# Reading a nanobody interface with a ParB-like nuclease

The target was a bacterial protein of the ParB-like nuclease family, possibly a single domain of it. Its site combined helices and loops, with aromatic side chains lying among charged ones.

Target sequence: MRVLGASSEDEMVACFLRGELASRRFGPKLRSHLAVGEERLLARPDLADEGANRARRALLAATRGYGENRDLFENFPTGVTWIRALLSNEEASGVRYIDYSYWIELSGGSRRPTDAAKRIRAGLRAFEVPNEPFLEAADARSGFPPLILVGERRDELVCLEGNLRLTAYALAGFPADIECLVGTAPAMRRWAR

The binder was a nanobody, with three variable loops (CDR1, CDR2 and CDR3) on a supporting framework.

Starting sequence: EVQLLESGGGLVQAGDSLRLSCAASGRSFHKQVIGWFRQAPGKEREFVAAIIVGMGYTYYADSVKGRFTISRDNAKNTVYLQMNSLKPEDTAIYYCAANSYTRSPSSGKRVKYIYWGQGTQVTVSS

Backbone model:
């Protein structure tokens, strides 16, 4: 991967929420936790504003269990080192989905986005769930936020946020390098299996 | 391993509402896909609705869309099926099903739900 610079946990939180705001599944739930006008908190985040950083952390806590040891963030380690990076096509094809039943089944057990793409093109559905959202995303492919990837090391990454976007990239054949935030920690192996 | 227990079935009149519950015991509730299926006498079991628990994504068979709603309560490890405007055609045994994970890698083969509840009877009289 090509390292673009240092990042932070607060940049990861802001990026996560921005990606969710655009999501048909999570966007409405996220908006229900926003006060009037608070959408600017997510659109152009000021990471130097500690009050805004706390508000974003609280929002991710309420929606996904961040910092509360529950849901997506159950047993998520502290002390994660974050970077901004570009992944090549080969590197992105090696990223694994999170170890969740839907993503395991979609990929036929491998948790690989290239295997999921093959199965989607063959008309296969995981748990009867329609594949149209992936196909639509693969056709549109504009303005995607960075993927959020985590691992014990940079060469064994799991997608924390952006599994739909990763799948859309795979369906399109990984046409360009992919912008991501990469989080590493020794304890991440337990979470990012 | 996941254990599933359905409840809430019964005898109701056409047009009534009923809520089914699927209590999941075991680890990793948030990682599961939980589905509702039904089987009428002499018919094949058919898909009704599913929820990707960790993401809250839901979808429905065309025959129940707009009348049935699937939801979750993560604190109780429970999935609900709210059934409104019930019809005699909805009469069936309703099953919840889950698959915490699968290692069935076969291309072109659909992987079925692995864990199934005992079923709960719903009878809708006209």

Numbering runs sequentially along each chain and follows no antibody scheme. All structures were computer models, and the effects on binding were predicted from them rather than measured.

At the start, CDR1 lay by the target's Asp71, Tyr100 and Ser101, CDR2 reached its Arg25, Tyr102 and Val129, and CDR3 met its Ile104, Glu105 and Phe127. Each variant was compared with the parent sequence, meaning the best design up to that point. Substitutions always refer to the binder.

## 1. Q32L and S100V

As a variant of the parent sequence, Q32L with S100V was predicted to be a much weaker binder. Gln32 in CDR1 had only grazed the target's Ser101, and Ser100 in CDR3 had no stable contact. With both made hydrophobic, the variant could not be placed reliably. So little prior contact left the loss unexplained, and both substitutions were dropped.

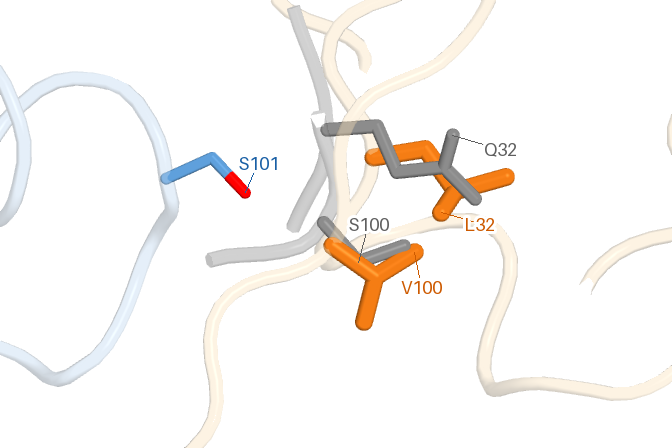
Q32L and S100V near the target's Ser101, with old side chains gray, new ones orange and target residues blue. These views use one predicted model apiece and draw its polar contacts as dashes; a bond that most other predictions lack is treated as absent in the text.

## 2. S28N and S100D

Versus the parent sequence, the S28N and S100D variant was predicted to be about as good a binder. Position 28 in CDR1 stayed clear of the target, while the new Asp100 in CDR3 brushed the target's Ser101. These peripheral positions apparently tolerated polar replacements. The parent sequence was retained.

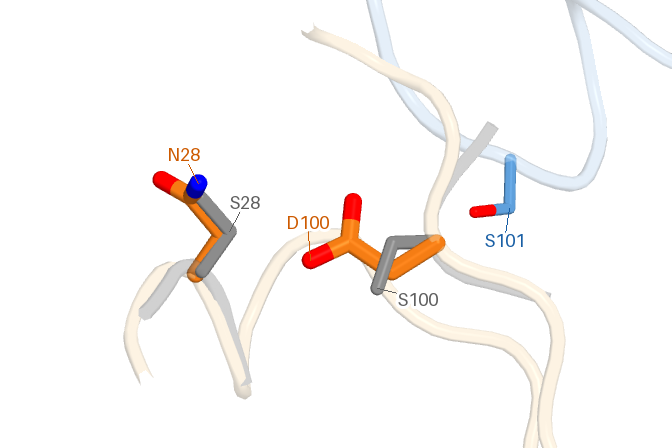
S100D and S28N, shown with the target's Ser101.

## 3. Y59N

For the Y59N variant, predicted binding deteriorated sharply. Tyr59 in CDR2 had rested against the target's Glu128 and Pro130, whereas asparagine only skimmed that loop. The binder's framework Phe47 also lost contact with Glu128. Aromatic rings stack well against proline, and a small amide probably could not cover the same surface. Tyr59 stayed.

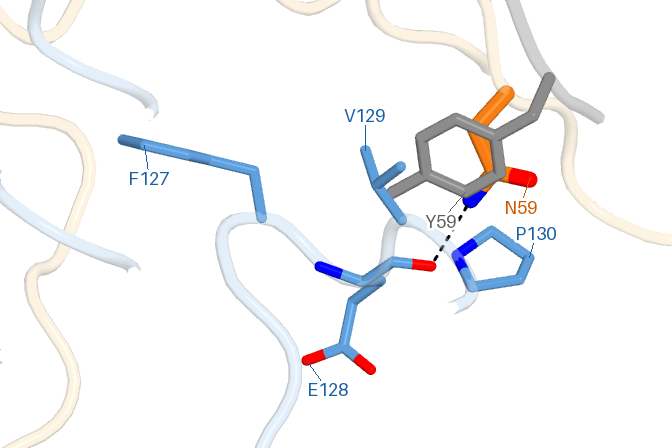
Y59N beside the target's Phe127, Glu128, Val129 and Pro130.

## 4. V111G

Here V111G lowered predicted binding. Val111 in CDR3 had hydrogen-bonded through its backbone to the target's Glu105. Glycine kept that bond, but the binder shifted. A branched side chain restricts backbone motion, so valine may have steadied a loop that glycine loosened. The substitution was discarded.

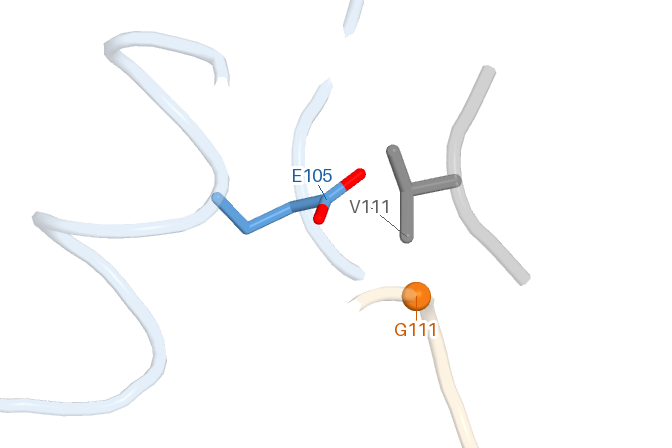
V111G next to the target's Glu105.

## 5. K31M

As a variant of the parent sequence, K31M was expected to bind far more weakly. Lys31 in CDR1 had lain against the target's Tyr100 and bonded through its backbone to the target's Ser101. With methionine, no dependable pose emerged. Methionine has similar length and the same backbone, so the missing positive charge was the likely cause, perhaps because the target's Asp99 was nearby. Lys31 was kept.

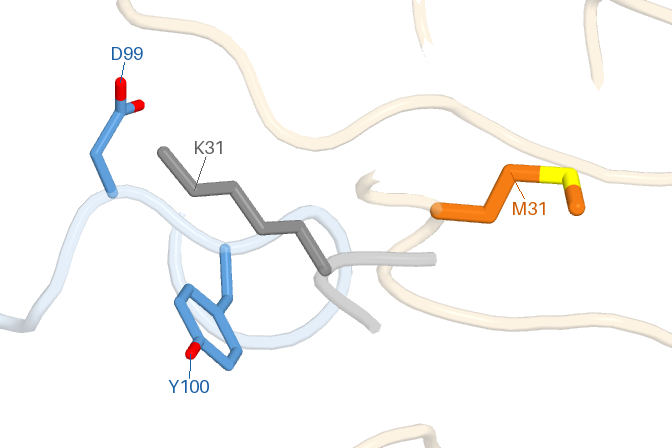
K31M laid onto the earlier design's pose, with the target's Asp99 and Tyr100.

## 6. Y101Q, S107T and G108L

Versus the parent sequence, the variant with Y101Q, S107T and G108L in CDR3 was computed to be much the weaker binder. Gln101 still met the target's Ile104, as tyrosine had, and positions 107 and 108 remained without stable contacts. However, the binder moved, separating its Met55 from the target's Arg25 and breaking its Val111 bond to the target's Glu105. Losing either the ring or the flexible glycine could have reshaped the loop. None of the three was kept.

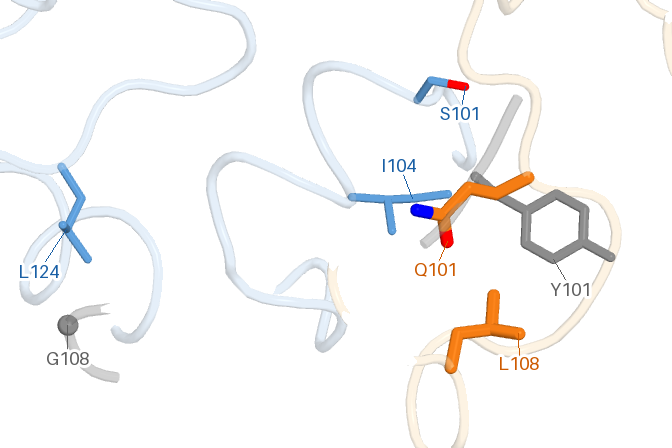
Y101Q and G108L with the target's Ser101, Ile104 and Leu124.

## 7. Y57Q and S104T

For the Y57Q and S104T variant, predicted binding fell steeply. Tyr57 in CDR2 had pressed against the target's Arg25 and Val129, while Ser104 in CDR3 had no lasting contact. The variant gave no trustworthy pose. Loss of the broad aromatic surface was the more plausible cause, though it was not tested alone. The parent sequence stood.

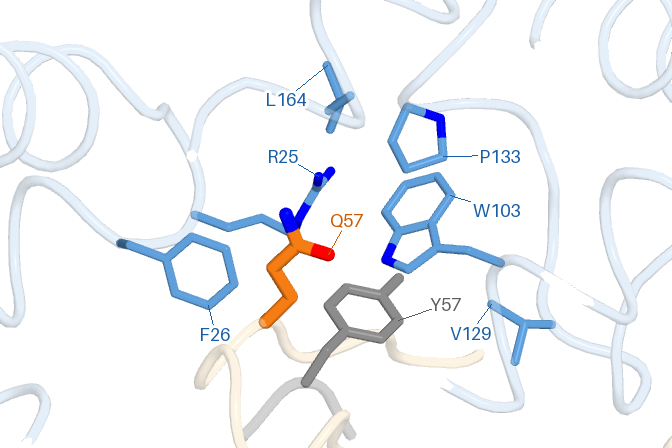
Y57Q among the target's Arg25, Phe26, Trp103, Val129, Pro133 and Leu164.

## 8. Q32R

Here Q32R raised predicted binding. Like glutamine, arginine at this CDR1 position hardly touched the target's Ser101, but the pose changed. The binder's His30, Lys31 and Ile52 gained contacts with the target's Glu74, Asp99 and Phe127, respectively. Its Val33, Phe47 and Met55 lost theirs with the target's Tyr102, Glu128 and Phe26. The benefit therefore seemed indirect, perhaps a reseating of CDR1 toward acidic residues. This variant became the parent sequence.

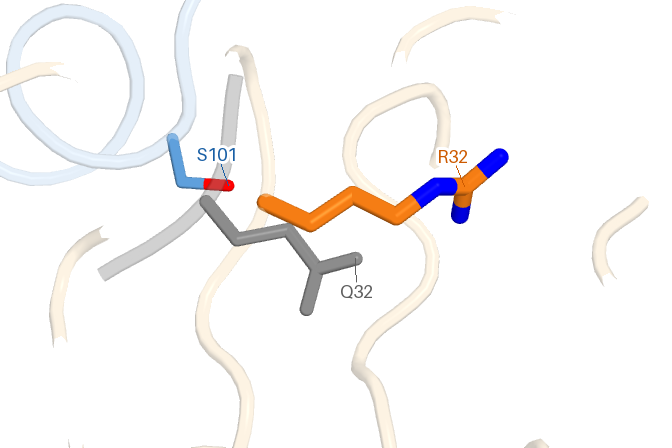
Q32R near the target's Ser101.

## 9. R32N

As a variant of the new parent sequence, R32N was predicted to be a far weaker binder. Asparagine also grazed the target's Ser101, while the binder's Met55 traded the target's Arg25 for its Trp103. Direct contacts did not explain the loss. The order of arginine, glutamine and asparagine suggested that a long polar side chain, ideally positive, suited this position. Arg32 remained.

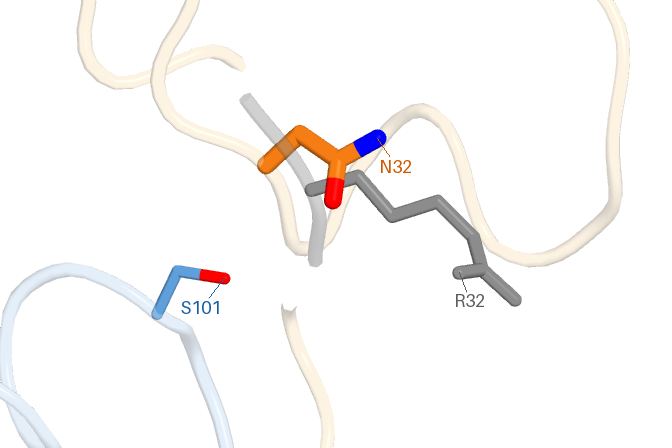
R32N near the target's Ser101.

## 10. H30G, Y57M and P105Y

Versus the parent sequence, the H30G, Y57M and P105Y variant was expected to bind much more weakly. His30 in CDR1 had hydrogen-bonded to the target's Asp71 backbone and Tyr100, and touched its Glu74. Glycine kept only a faint contact with Tyr100. In CDR2, Met57 lay against the target's Arg25 and Phe26, whereas tyrosine had covered its Val129 and Pro130. In CDR3, Tyr105 met the target's Gly108 and Gly109, where proline had brushed its Ile104 and Glu105.

The binder shifted, and with all three loops altered, no single cause could be identified. The set was dropped.

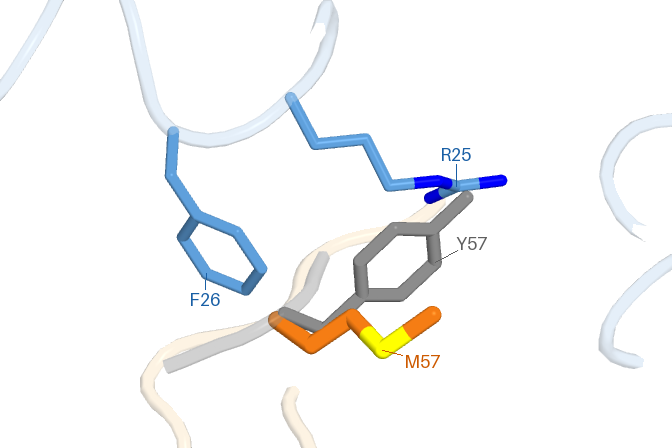
Y57M with the target's Arg25 and Phe26, the old binder laid onto the new pose.

## 11. M55E and V111I

For the M55E and V111I variant, predicted binding improved. Met55 in CDR2 had contacted the target's Arg25, Tyr102 and Val129. In a shifted pose, glutamate lay among the target's Phe26, Tyr100 and Trp103 and hydrogen-bonded to the tryptophan. In CDR3, Val111 had been touching the target's Phe127. Isoleucine added the target's Ile104 and Glu105 and restored the backbone bond to Glu105.

The binder's Tyr59 also regained the target's Pro130, although its His30 lost some contacts. A new polar bond and a larger branched side chain could each have helped. Both substitutions entered the parent sequence.

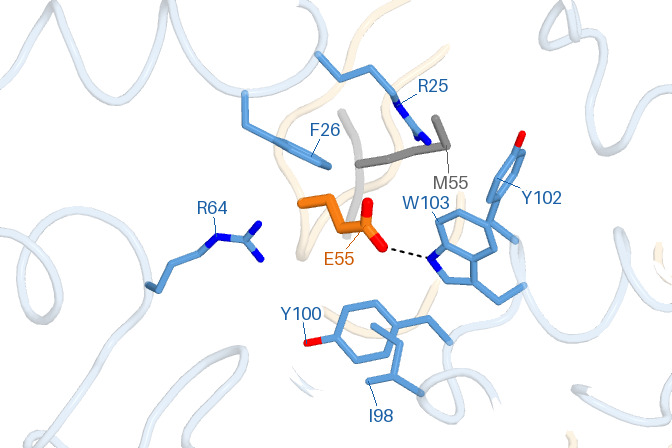
M55E with the target's Arg25, Phe26, Arg64, Ile98, Tyr100, Tyr102 and Trp103.

## 12. R110E

Here R110E lowered predicted binding severely. Arg110 in CDR3 had formed a salt bridge with the target's Glu105 and a hydrogen bond to the backbone of its Arg125, despite lying near its Arg119. Glutamate lost these bonds and put a negative charge beside Glu105. Attraction had probably become repulsion, and Arg110 was retained.

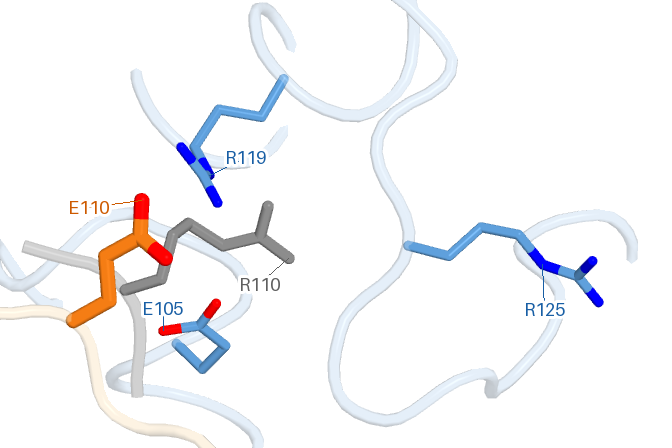
R110E with the target's Glu105, Arg119 and Arg125.

## 13. H30R, I52P and V53G

As a variant of the parent sequence, H30R with I52P and V53G was predicted to be a stronger binder. In CDR1, Arg30 kept histidine's bond to the target's Asp71 backbone, gave up its Tyr100 contact and formed a salt bridge with its Glu74. In CDR2, Pro52 preserved isoleucine's contact with the target's Tyr102 and added a backbone bond to its Arg25. Gly53 brushed the target's Tyr100, where valine had made no stable contact.

The binder's Gly54 also bonded to Arg25, and its Glu55 now bonded to the target's Trp103 through the backbone. Proline and glycine often favor turns, so they may have presented the CDR2 backbone better. Credit could not be divided, and all three were carried forward.

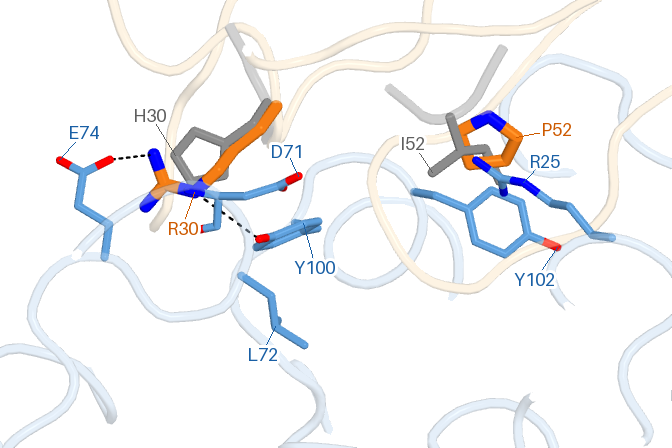
H30R and I52P with the target's Arg25, Asp71, Leu72, Glu74, Tyr100 and Tyr102.

## 14. G54S and R110W

Versus the parent sequence, the G54S and R110W variant was predicted to be far the weaker binder. Gly54 in CDR2 had bonded to the target's Arg25, and Arg110 in CDR3 to its Glu105 and Arg125. The variant could not be positioned with confidence. Serine may have strained the turn, and tryptophan cannot form a salt bridge. Neither was adopted.

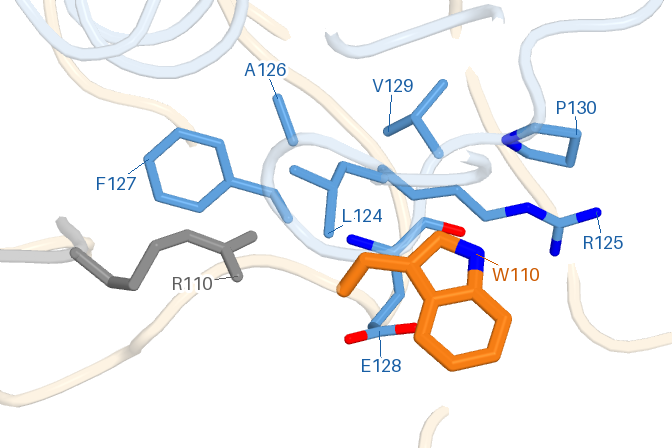
R110W laid onto the earlier design's pose, with the target's Leu124 through Pro130.

## 15. R110K and Y113R

For the R110K and Y113R variant, predicted binding deteriorated. Both positions were in CDR3. Lys110 remained positive but touched the target's Gly109 instead of bonding to its Glu105 and Arg125. Arg113 lost tyrosine's contact with the target's Phe127, although the binder's framework Phe37 now reached that ring. Charge alone may not have replaced arginine's hydrogen-bonding geometry, but the lost aromatic contact could also have mattered. The parent sequence was unchanged.

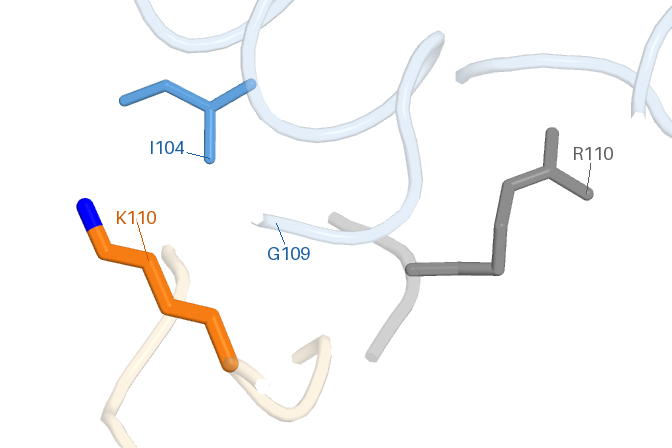
R110K with the target's Ile104 and Gly109, the old binder laid onto the new pose.

## 16. K31L and E55K

Here K31L with E55K greatly lowered predicted binding. Lys31 in CDR1 had by now formed a salt bridge with the target's Asp99. Glu55 in CDR2 had hydrogen-bonded to the target's Trp103, Gly162 and Asn163, despite the like charge of its Glu161. No reliable pose was found for the variant. Removing the lysine's charge echoed K31M, so the effect of reversing the charge at position 55 remained uncertain. Both were discarded.

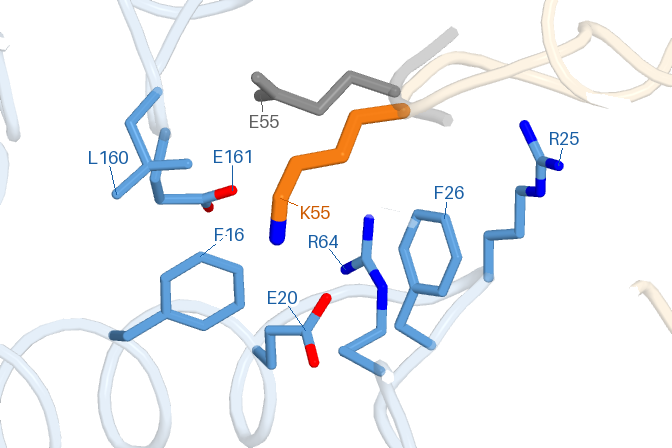
E55K laid onto the earlier design's pose, with the target's Phe16, Glu20, Arg25, Phe26, Arg64, Leu160 and Glu161.

## The resulting design

The best design was variant 13, which carried H30R, Q32R, I52P, V53G, M55E and V111I. It was predicted to bind far better than the starting nanobody, and its interface was modelled with confidence.

Final sequence: EVQLLESGGGLVQAGDSLRLSCAASGRSFRKRVIGWFRQAPGKEREFVAAIPGGEGYTYYADSVKGRFTISRDNAKNTVYLQMNSLKPEDTAIYYCAANSYTRSPSSGKRIKYIYWGQGTQVTVSS

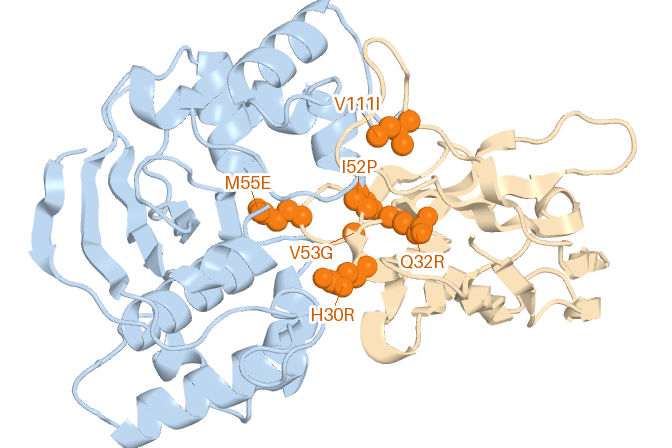
The final complex, with the target pale blue, the binder pale orange and side chains that differ from the start as orange spheres.

## What this target wants from a binder

The predictions favored positive side chains facing the target's acidic residues: the binder's Lys31 at Asp99, Arg110 at Glu105 and, with less direct evidence, Arg30 at Glu74. They also favored arginine at binder position 32, apparently for an indirect effect.

In CDR2, the preferred design had a proline and glycine-rich segment offering its backbone to the target's Arg25, with Glu55 bonding near the target's Trp103 and Asn163. These features arrived in groups, so their individual worth was uncertain.

Aromatic and branched side chains covered the nonpolar surfaces. The binder's Tyr59 lay on the target's Val129 and Pro130, and its Tyr57 on Pro133, Phe134 and Leu164. Its Val33, Ile111 and Tyr113 gathered around the target's Phe127.

The predictions argued most directly against removing the charge at binder position 31, reversing it at 110, or placing asparagine at 32 or 59, and more moderately against glycine at 111. Replacing Tyr57 or Tyr113 also fared poorly, though only alongside other substitutions.